Minibinder mutants against a bacterial alpha/beta fold hydrolase

The target was a bacterial alpha/beta fold hydrolase, or possibly one domain of it.

Target sequence: LKGVAVYMYYVYVNDINIAVYDLNPSAKKTVLFIHGWPLGHKIFEYQTNILPKLGYRTVSIDLRGFGKSDATSGGYTYSQLADDIYKVVHAIGLKDFTLVGFSMGGAIVLKYMSLFNGYGVSKLVLAAAAA

Starting binder sequence: RRRVRADDDDDYAELDMEETEDGIVIVINMNYGGKEFEIVIIFDKDMSKKDRRRMLELVLDFLKDFGDDFKDFIEDFLRDAFN

The two are predicted to dock like this:
Amino acid sequence: LKGVAVYMYYVYVNDINIAVYDLNPSAKKTVLFIHGWPLGHKIFEYQTNILPKLGYRTVSIDLRGFGKSDATSGGYTYSQLADDIYKVVHAIGLKDFTLVGFSMGGAIVLKYMSLFNGYGVSKLVLAAAAA
Amino acid sequence: RRRVRADDDDDYAELDMEETEDGIVIVINMNYGGKEFEIVIIFDKDMSKKDRRRMLELVLDFLKDFGDDFKDFIEDFLRDAFN
């Protein structure tokens, strides 16, 4: 993506490094994307395409065990994954953001909402993908 | 297309459900304690009924944190809509 400021960095949480992909970080409106597996792109194309294109800060992470994030031999519960997200949200200071979960990511973000009373979240988007 | 709303003083829950050729879209707009939430749920057309029910159960569990009345309202609508 030419001309888009992309900041990839690590956040140390729960004894592991989580890779964070942070586009347009100076924008005041933030969307946090939680991908499950690399399950494809069957999401609300209209909403998903519009939010990043409207000058929003978009933040995504590699969940533990995926991409450039550290893997562990166990601890892949929804609660642990949600706790990783919560601590990343705190570490990078996200506030008043839209939280988006795709497929397995949907269950993870619901766990986040339940465990942490929706900390920092103003809107929740759950996109269930086909297997 | 189905749309329902429940009010309790200044609090409210509004649910909008539309079935499309690509799947089902549910939008829940809530105001609780002066804070507004929007929840958008998208089910792909090929998603099993079992997986759909599990996701909806997770949503209902979360909604308990905002009061049983709105959770029950949403649960009643979804039970009727998917049966």

Nothing here was measured: the structures and the effects on binding were all computed, and are best read as plausible guesses.

The first mutant was Ile41Met, in the binder's fourth strand, where the isoleucine only grazed target Leu126. The mutation likely made the binder neither tighter nor looser than the starting sequence, which remained the working design. Methionine rested more fully against Leu126, but exchanging one hydrophobic side chain for a longer, more flexible one apparently brought no net benefit.

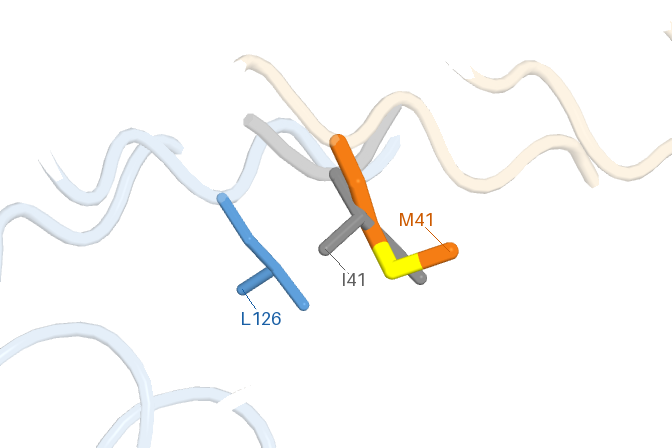
Ile41Met beside target Leu126, with the old side chain in gray, the new one in orange and the target in blue. Only one of the repeated predictions is pictured each time, with dashes for its possible hydrogen bonds; a bond that most other predictions lack is treated as absent in the text.

Asp65Ile replaced an aspartate in the binder's first helix that lightly touched target Ser114. With it in place, predicted binding was about the same as for the working design, and Asp65 stayed. The isoleucine brushed target Asn117, while binder Phe37 picked up contacts with target Met113 and Leu124. A hydrophobic side chain probably had little to gain from glancing contact with a polar neighbor.

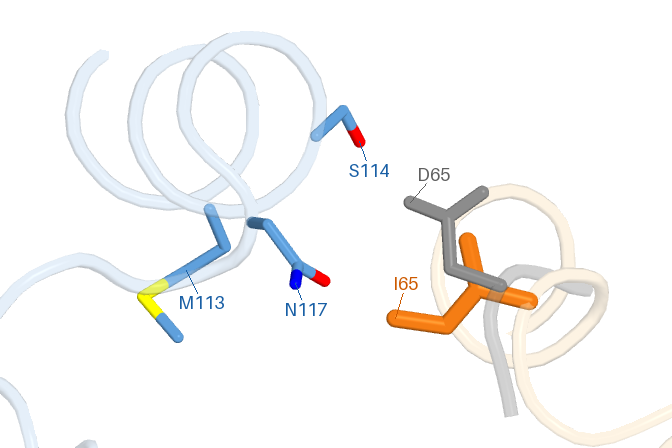
Asp65Ile with target Met113, Ser114 and Asn117.

Arg54Tyr, in the same helix, changed a residue that had no lasting contact with the target. The prediction was parity in affinity, and the mutation was set aside. The tyrosine just reached target Tyr78, and binder Phe37 again met target Met113. The two tyrosines presumably met too lightly to bury much surface.

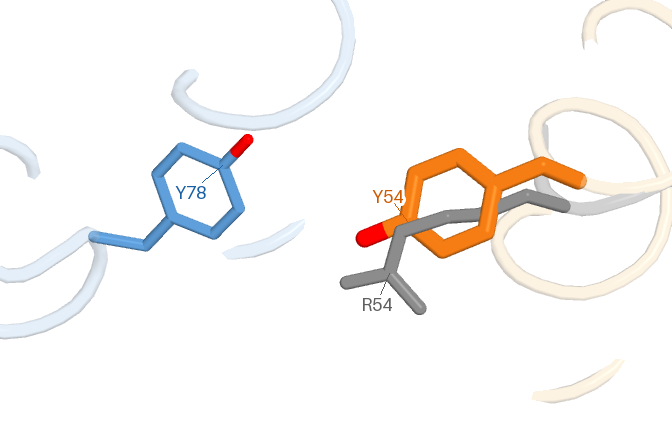
Arg54Tyr with target Tyr78.

Leu58Arg altered a first-helix leucine that lay against Ala107 and Leu110 on a target helix. It was predicted to make a tighter binder than the working design and was carried forward. The arginine kept the contact with Ala107 but not the one with Leu110, so the contacts did not explain the gain. Arginine can lay its aliphatic stem on a nonpolar surface while leaving its charge in water, which may have suited this position.

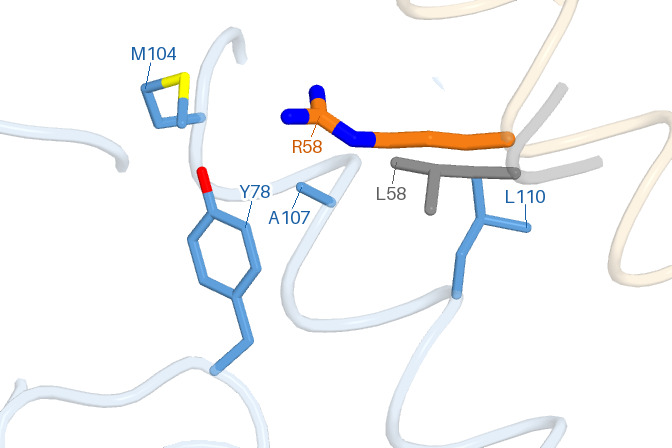
Leu58Arg with target Tyr78, Met104, Ala107 and Leu110.

Lys35Arg exchanged basic residues in the binder's fourth strand, where the lysine hydrogen-bonded to the backbone of Asn117 in a target loop. With arginine in place, modelled binding matched that of the working design, so Lys35 was retained. The arginine also hydrogen-bonded to Asn117, suggesting that either long, positively charged donor could do the job.

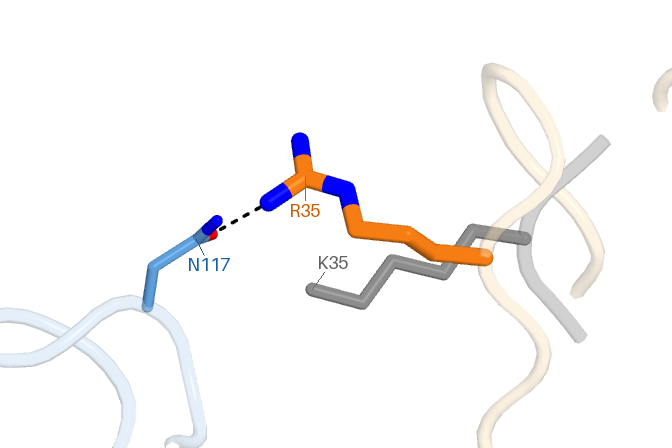
Lys35Arg with target Asn117.

Phe37Leu, further along that strand, removed an aromatic ring that rested on target Met113. This mutant gave a predicted gain in affinity and became the working design. Leucine touched the same methionine, so no new partner accounted for the improvement. The smaller, branched side chain may simply have fitted more comfortably against the target helix while staying hydrophobic.

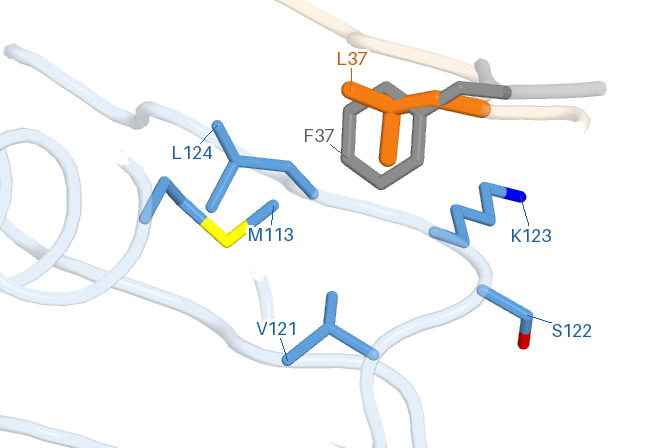
Phe37Leu with target Met113, Val121, Ser122, Lys123 and Leu124.

Ile39Met changed the fourth-strand residue that sat against Leu124 on the target's strand. The binder was expected to be looser than the working design, and Ile39 was kept. Methionine still reached Leu124, which pointed to shape as the difference. Isoleucine branches at its beta carbon, favors strand geometry and has little flexibility to lose on binding, and methionine probably gave up those advantages.

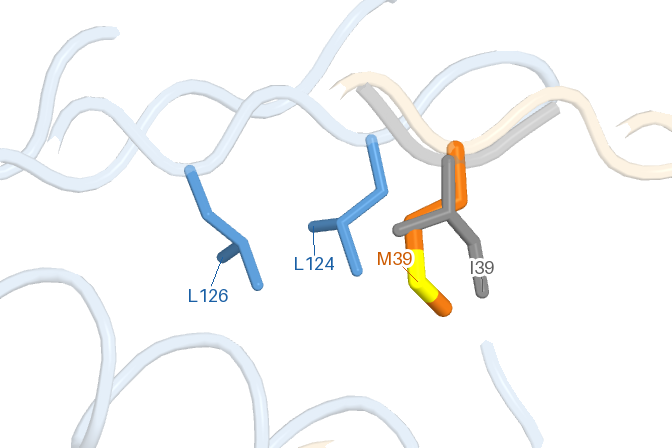
Ile39Met with target Leu124 and Leu126.

Met47Leu lay in the binder loop following the fourth strand, where the methionine contacted target Ala128. With leucine there, computed binding was stronger than for the working design, and the mutation joined Leu58Arg and Phe37Leu. Leu47 covered both Ala128 and Ala129 of the target. Elsewhere, binder Met55 came into contact with target Leu126 as binder Ile41 lost it. A compact hydrophobic side chain seemed to suit these small alanines, though the rearrangement around Leu126 may also have contributed.

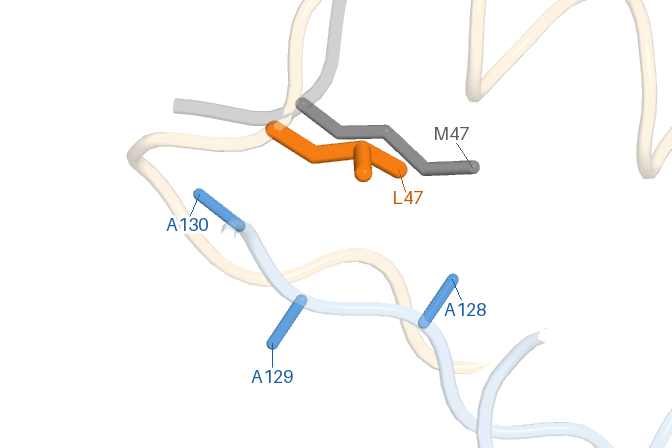
Met47Leu with target Ala128, Ala129 and Ala130.

Lys35Glu/Ile39Arg changed two fourth-strand residues at once: the lysine that bonded to the backbone of target Asn117 and the isoleucine that lay on target Leu124. The result was a large predicted loss of affinity, and neither mutation was kept. The mutant could not be placed reliably on the target, so its contacts were unknown. Glutamate cannot donate the hydrogen bond that lysine did, and arginine would bring a charge to a hydrophobic contact. Either could have done harm, and this mutant did not separate them.

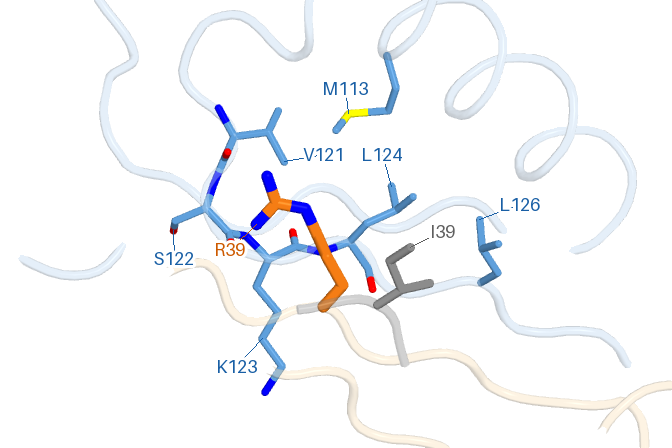
Ile39Arg, with the mutant laid onto the earlier design's pose, beside target Met113, Val121, Ser122, Lys123, Leu124 and Leu126.

Lys35Arg was then tried in the background containing Leu37 and Leu47, where the lysine still bonded to the backbone of target Asn117. It likely left the binder neither tighter nor looser in the prediction, and the working design was unchanged. Arginine preserved the backbone hydrogen bond and also leaned against Asn117. The added contact with a polar loop residue appeared to be worth little.

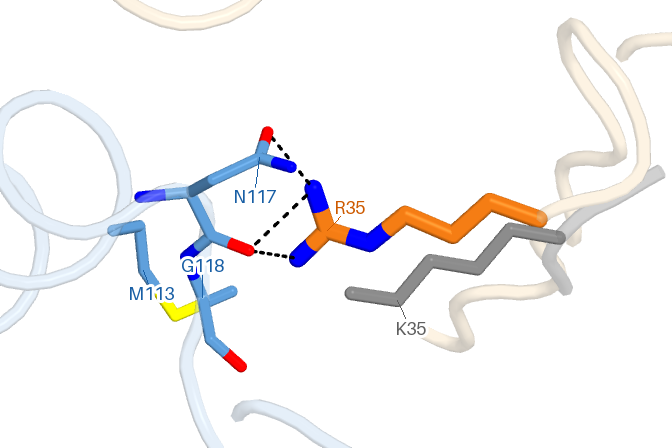
Lys35Arg with target Met113, Asn117 and Gly118.

Leu37Ala shortened the binder side chain that touched target Met113 to a methyl group. With alanine in place, predicted binding was far weaker than for the working design, and Leu37 stayed. No trustworthy bound arrangement emerged for this mutant. Alanine was probably too short to cover Met113, and it is also a poorer strand former. The earlier gain from replacing phenylalanine therefore did not mean that smaller was always better.

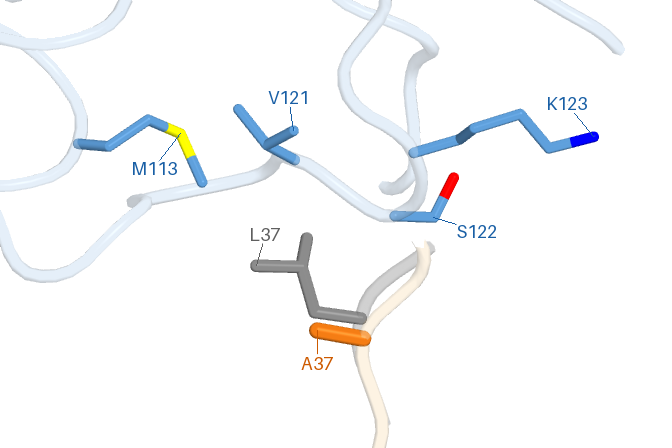
Leu37Ala with target Met113, Val121, Ser122 and Lys123.

Ile39Thr put a smaller, hydroxyl-bearing residue where the binder's isoleucine met target Leu124. Predicted affinity fell sharply, and the mutation was dropped. Threonine still touched Leu124, while the contact with target Leu126 passed from binder Met55 back to Ile41. Since threonine is also beta-branched, branching alone was evidently not enough. Together with the methionine result, this suggested that the position needed both the shape and the hydrophobic bulk of isoleucine.

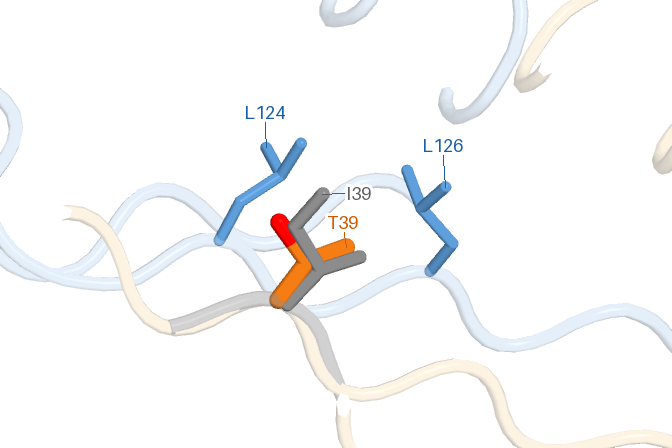
Ile39Thr with target Leu124 and Leu126.

Leu37Trp placed an indole ring at the binder position where leucine contacted target Met113. It was predicted to make a looser binder than the working design and was not adopted. Tryptophan reached target Asn117 as well as Met113, and binder Phe62 gained contact with target Ser114, but the backbone hydrogen bond between binder Glu38 and target Ser122 disappeared. The bulky ring may have pried that end of the paired strands apart. With phenylalanine, alanine and tryptophan all behind leucine, a medium-sized hydrophobic residue looked like the best fit.

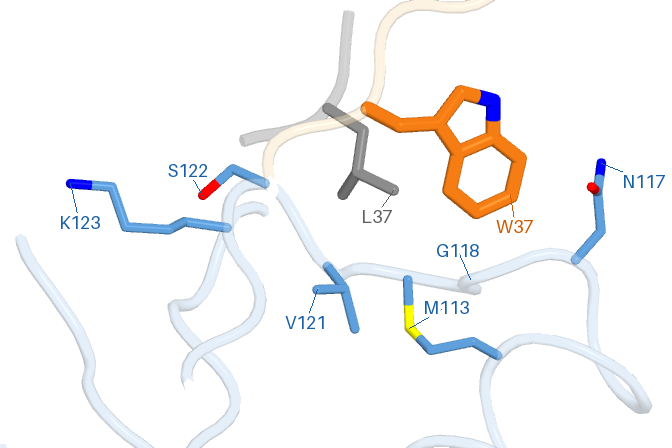
Leu37Trp with target Met113, Asn117, Gly118, Val121, Ser122 and Lys123.

Phe43Leu/Phe62Gln replaced two binder aromatics. Phe43 in the fourth strand had rested on target Ala128, and Phe62 in the first helix on target Leu110 and Met113. With both mutations in place, modelled binding was much weaker than for the working design, and both phenylalanines were retained. Leu43 only skimmed Ala128, and binder Leu47 lost target Ala129. Gln62 stayed on Leu110 and hydrogen-bonded to the backbone of target Ser114, but no longer covered Met113. The new bond presumably could not make up for the thinner hydrophobic contact, although the loss could not be assigned to either mutation alone.

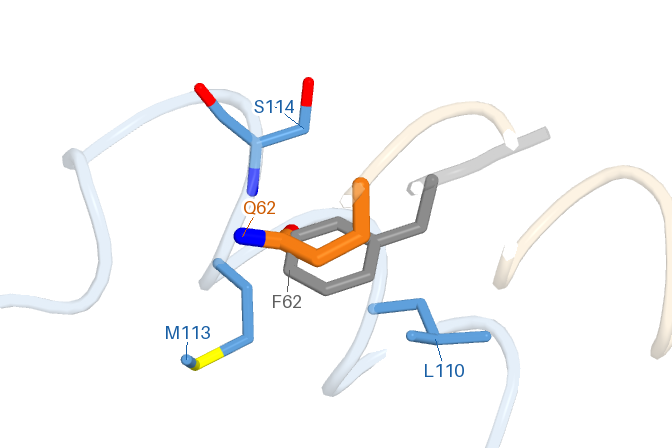
Phe62Gln with target Leu110, Met113 and Ser114.

Glu38Pro changed a fourth-strand residue that lay against target Lys123 and made backbone hydrogen bonds with target Ser122 and Leu124. The mutant showed a predicted loss of affinity, so Glu38 stayed. Proline kept the Lys123 contact and the bond to Leu124, but the bond to Ser122 was gone. The likely cause was that proline has no backbone amide hydrogen to donate to a neighboring strand.

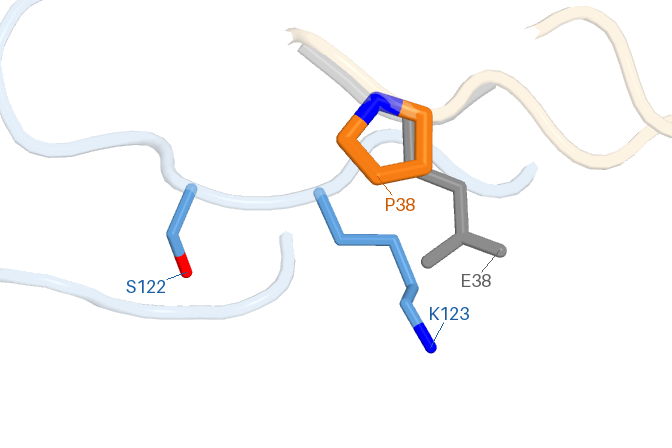
Glu38Pro with target Ser122 and Lys123.

Leu15Ile/Phe66Leu combined a mutation in the binder's second strand with one in its first helix. Neither original residue touched the target consistently. The pair was expected to make the binder tighter than the working design, and both were carried forward. The new residues made no persistent target contact either, so the interface offered no explanation. A better-settled binder core was one possibility, but the share of each mutation was unknown.

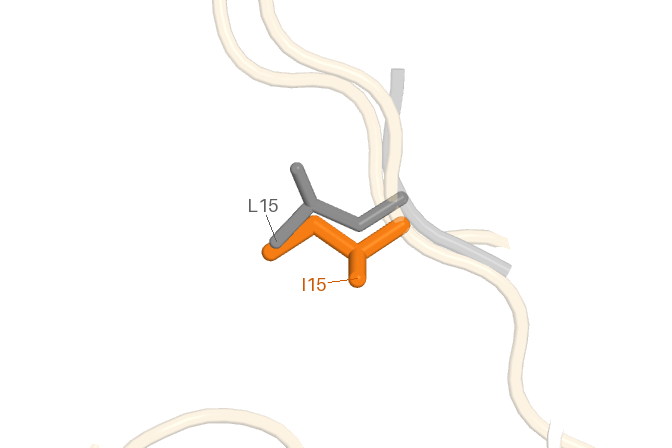
Leu15Ile, with no target residue near enough to be drawn.

Phe43Met exchanged the binder ring that lay on target Ala128 for a flexible, sulfur-containing chain. With it in place, computed binding was about the same as for the working design, which kept Phe43. Methionine made only faint contact with Ala128, while binder Met55 gained contact there and may have compensated. This tolerance hinted, without proving it, that Phe62Gln had been the more costly half of Phe43Leu/Phe62Gln.

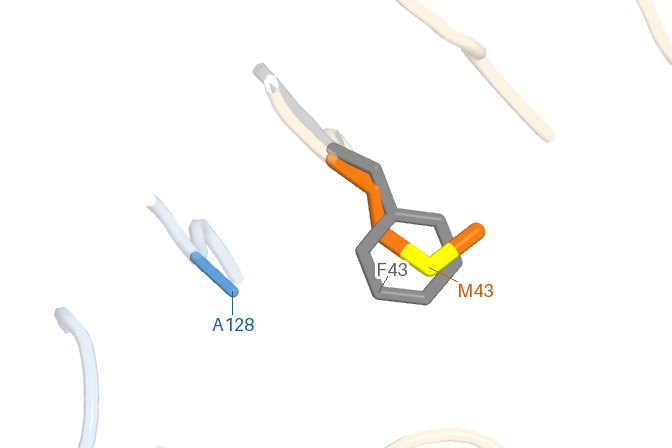
Phe43Met with target Ala128.

Arg5His/Phe62Tyr changed a first-strand arginine with no regular target partner and the helix phenylalanine that covered target Leu110 and Met113. Predicted affinity was level with the working design, and neither mutation was taken up. His5 likewise found no partner on the target, while Tyr62 held on to Leu110 and Met113 and extended to target Ser114. Keeping the aromatic ring probably preserved what mattered, though the two mutations were not tested separately.

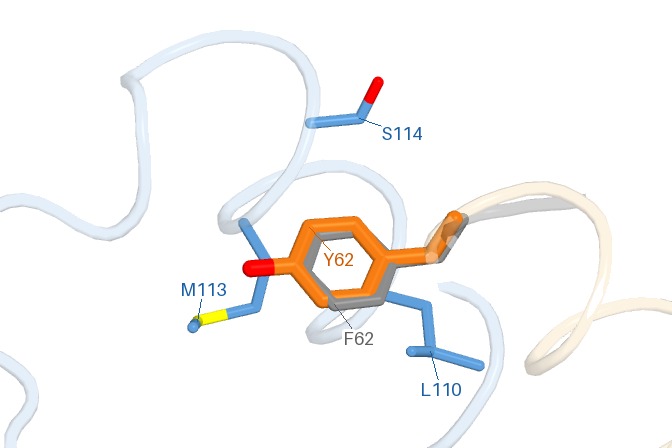
Phe62Tyr with target Leu110, Met113 and Ser114.

The best design overall carried Leu15Ile/Phe37Leu/Met47Leu/Leu58Arg/Phe66Leu. It was predicted to bind far better than the starting binder, and its interface was modelled with confidence.

Final binder sequence: RRRVRADDDDDYAEIDMEETEDGIVIVINMNYGGKELEIVIIFDKDLSKKDRRRMLERVLDFLKDLGDDFKDFIEDFLRDAFN

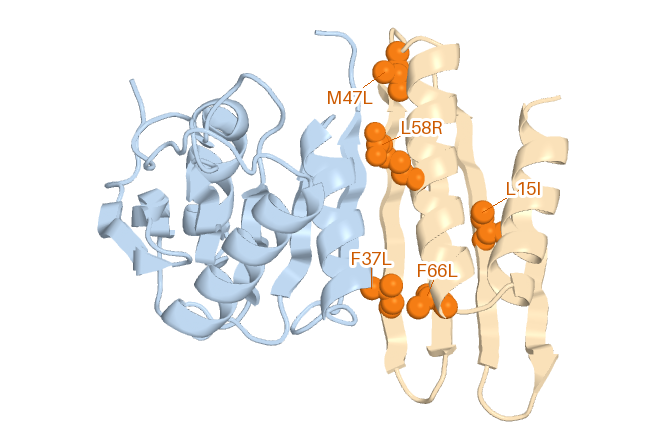
The whole final complex, with the target in pale blue, the binder in pale orange and the side chains that differ from the start as orange spheres.

Taken together, the predictions favored a binder that paired a strand with the target's own strand and laid hydrophobic side chains over that strand and the nearby helix. In the final design, binder Glu38, Val40, Ile42 and Asp44 formed a ladder of backbone hydrogen bonds with target Ser122, Leu124, Leu126 and Ala128, and Glu38 added a salt bridge to target Lys123. From the binder's helix, Met55 met target Leu126 and Asp65 hydrogen-bonded to target Ser114.

Among the binder side chains tried, the predictions preferred a medium-sized leucine at position 37 against target Met113, a branched and hydrophobic isoleucine at 39 against Leu124, and leucine at 47 over Ala128 and Ala129. They favored arginine over leucine at 58 beside target Ala107, and appeared to want an aromatic ring at 62 across Leu110 and Met113. Binder position 35 accepted lysine or arginine, the substitutions tried singly at 41, 43, 54 and 65 made little difference, and the paired mutations at 15 and 66 helped from outside the interface. The predictions argued against proline at 38, a very small or very bulky residue at 37, and a polar or flexible one at 39. Extra contacts did not by themselves improve predicted binding, and the favored side chains were those that fitted their hydrophobic partners while leaving the strand pairing intact.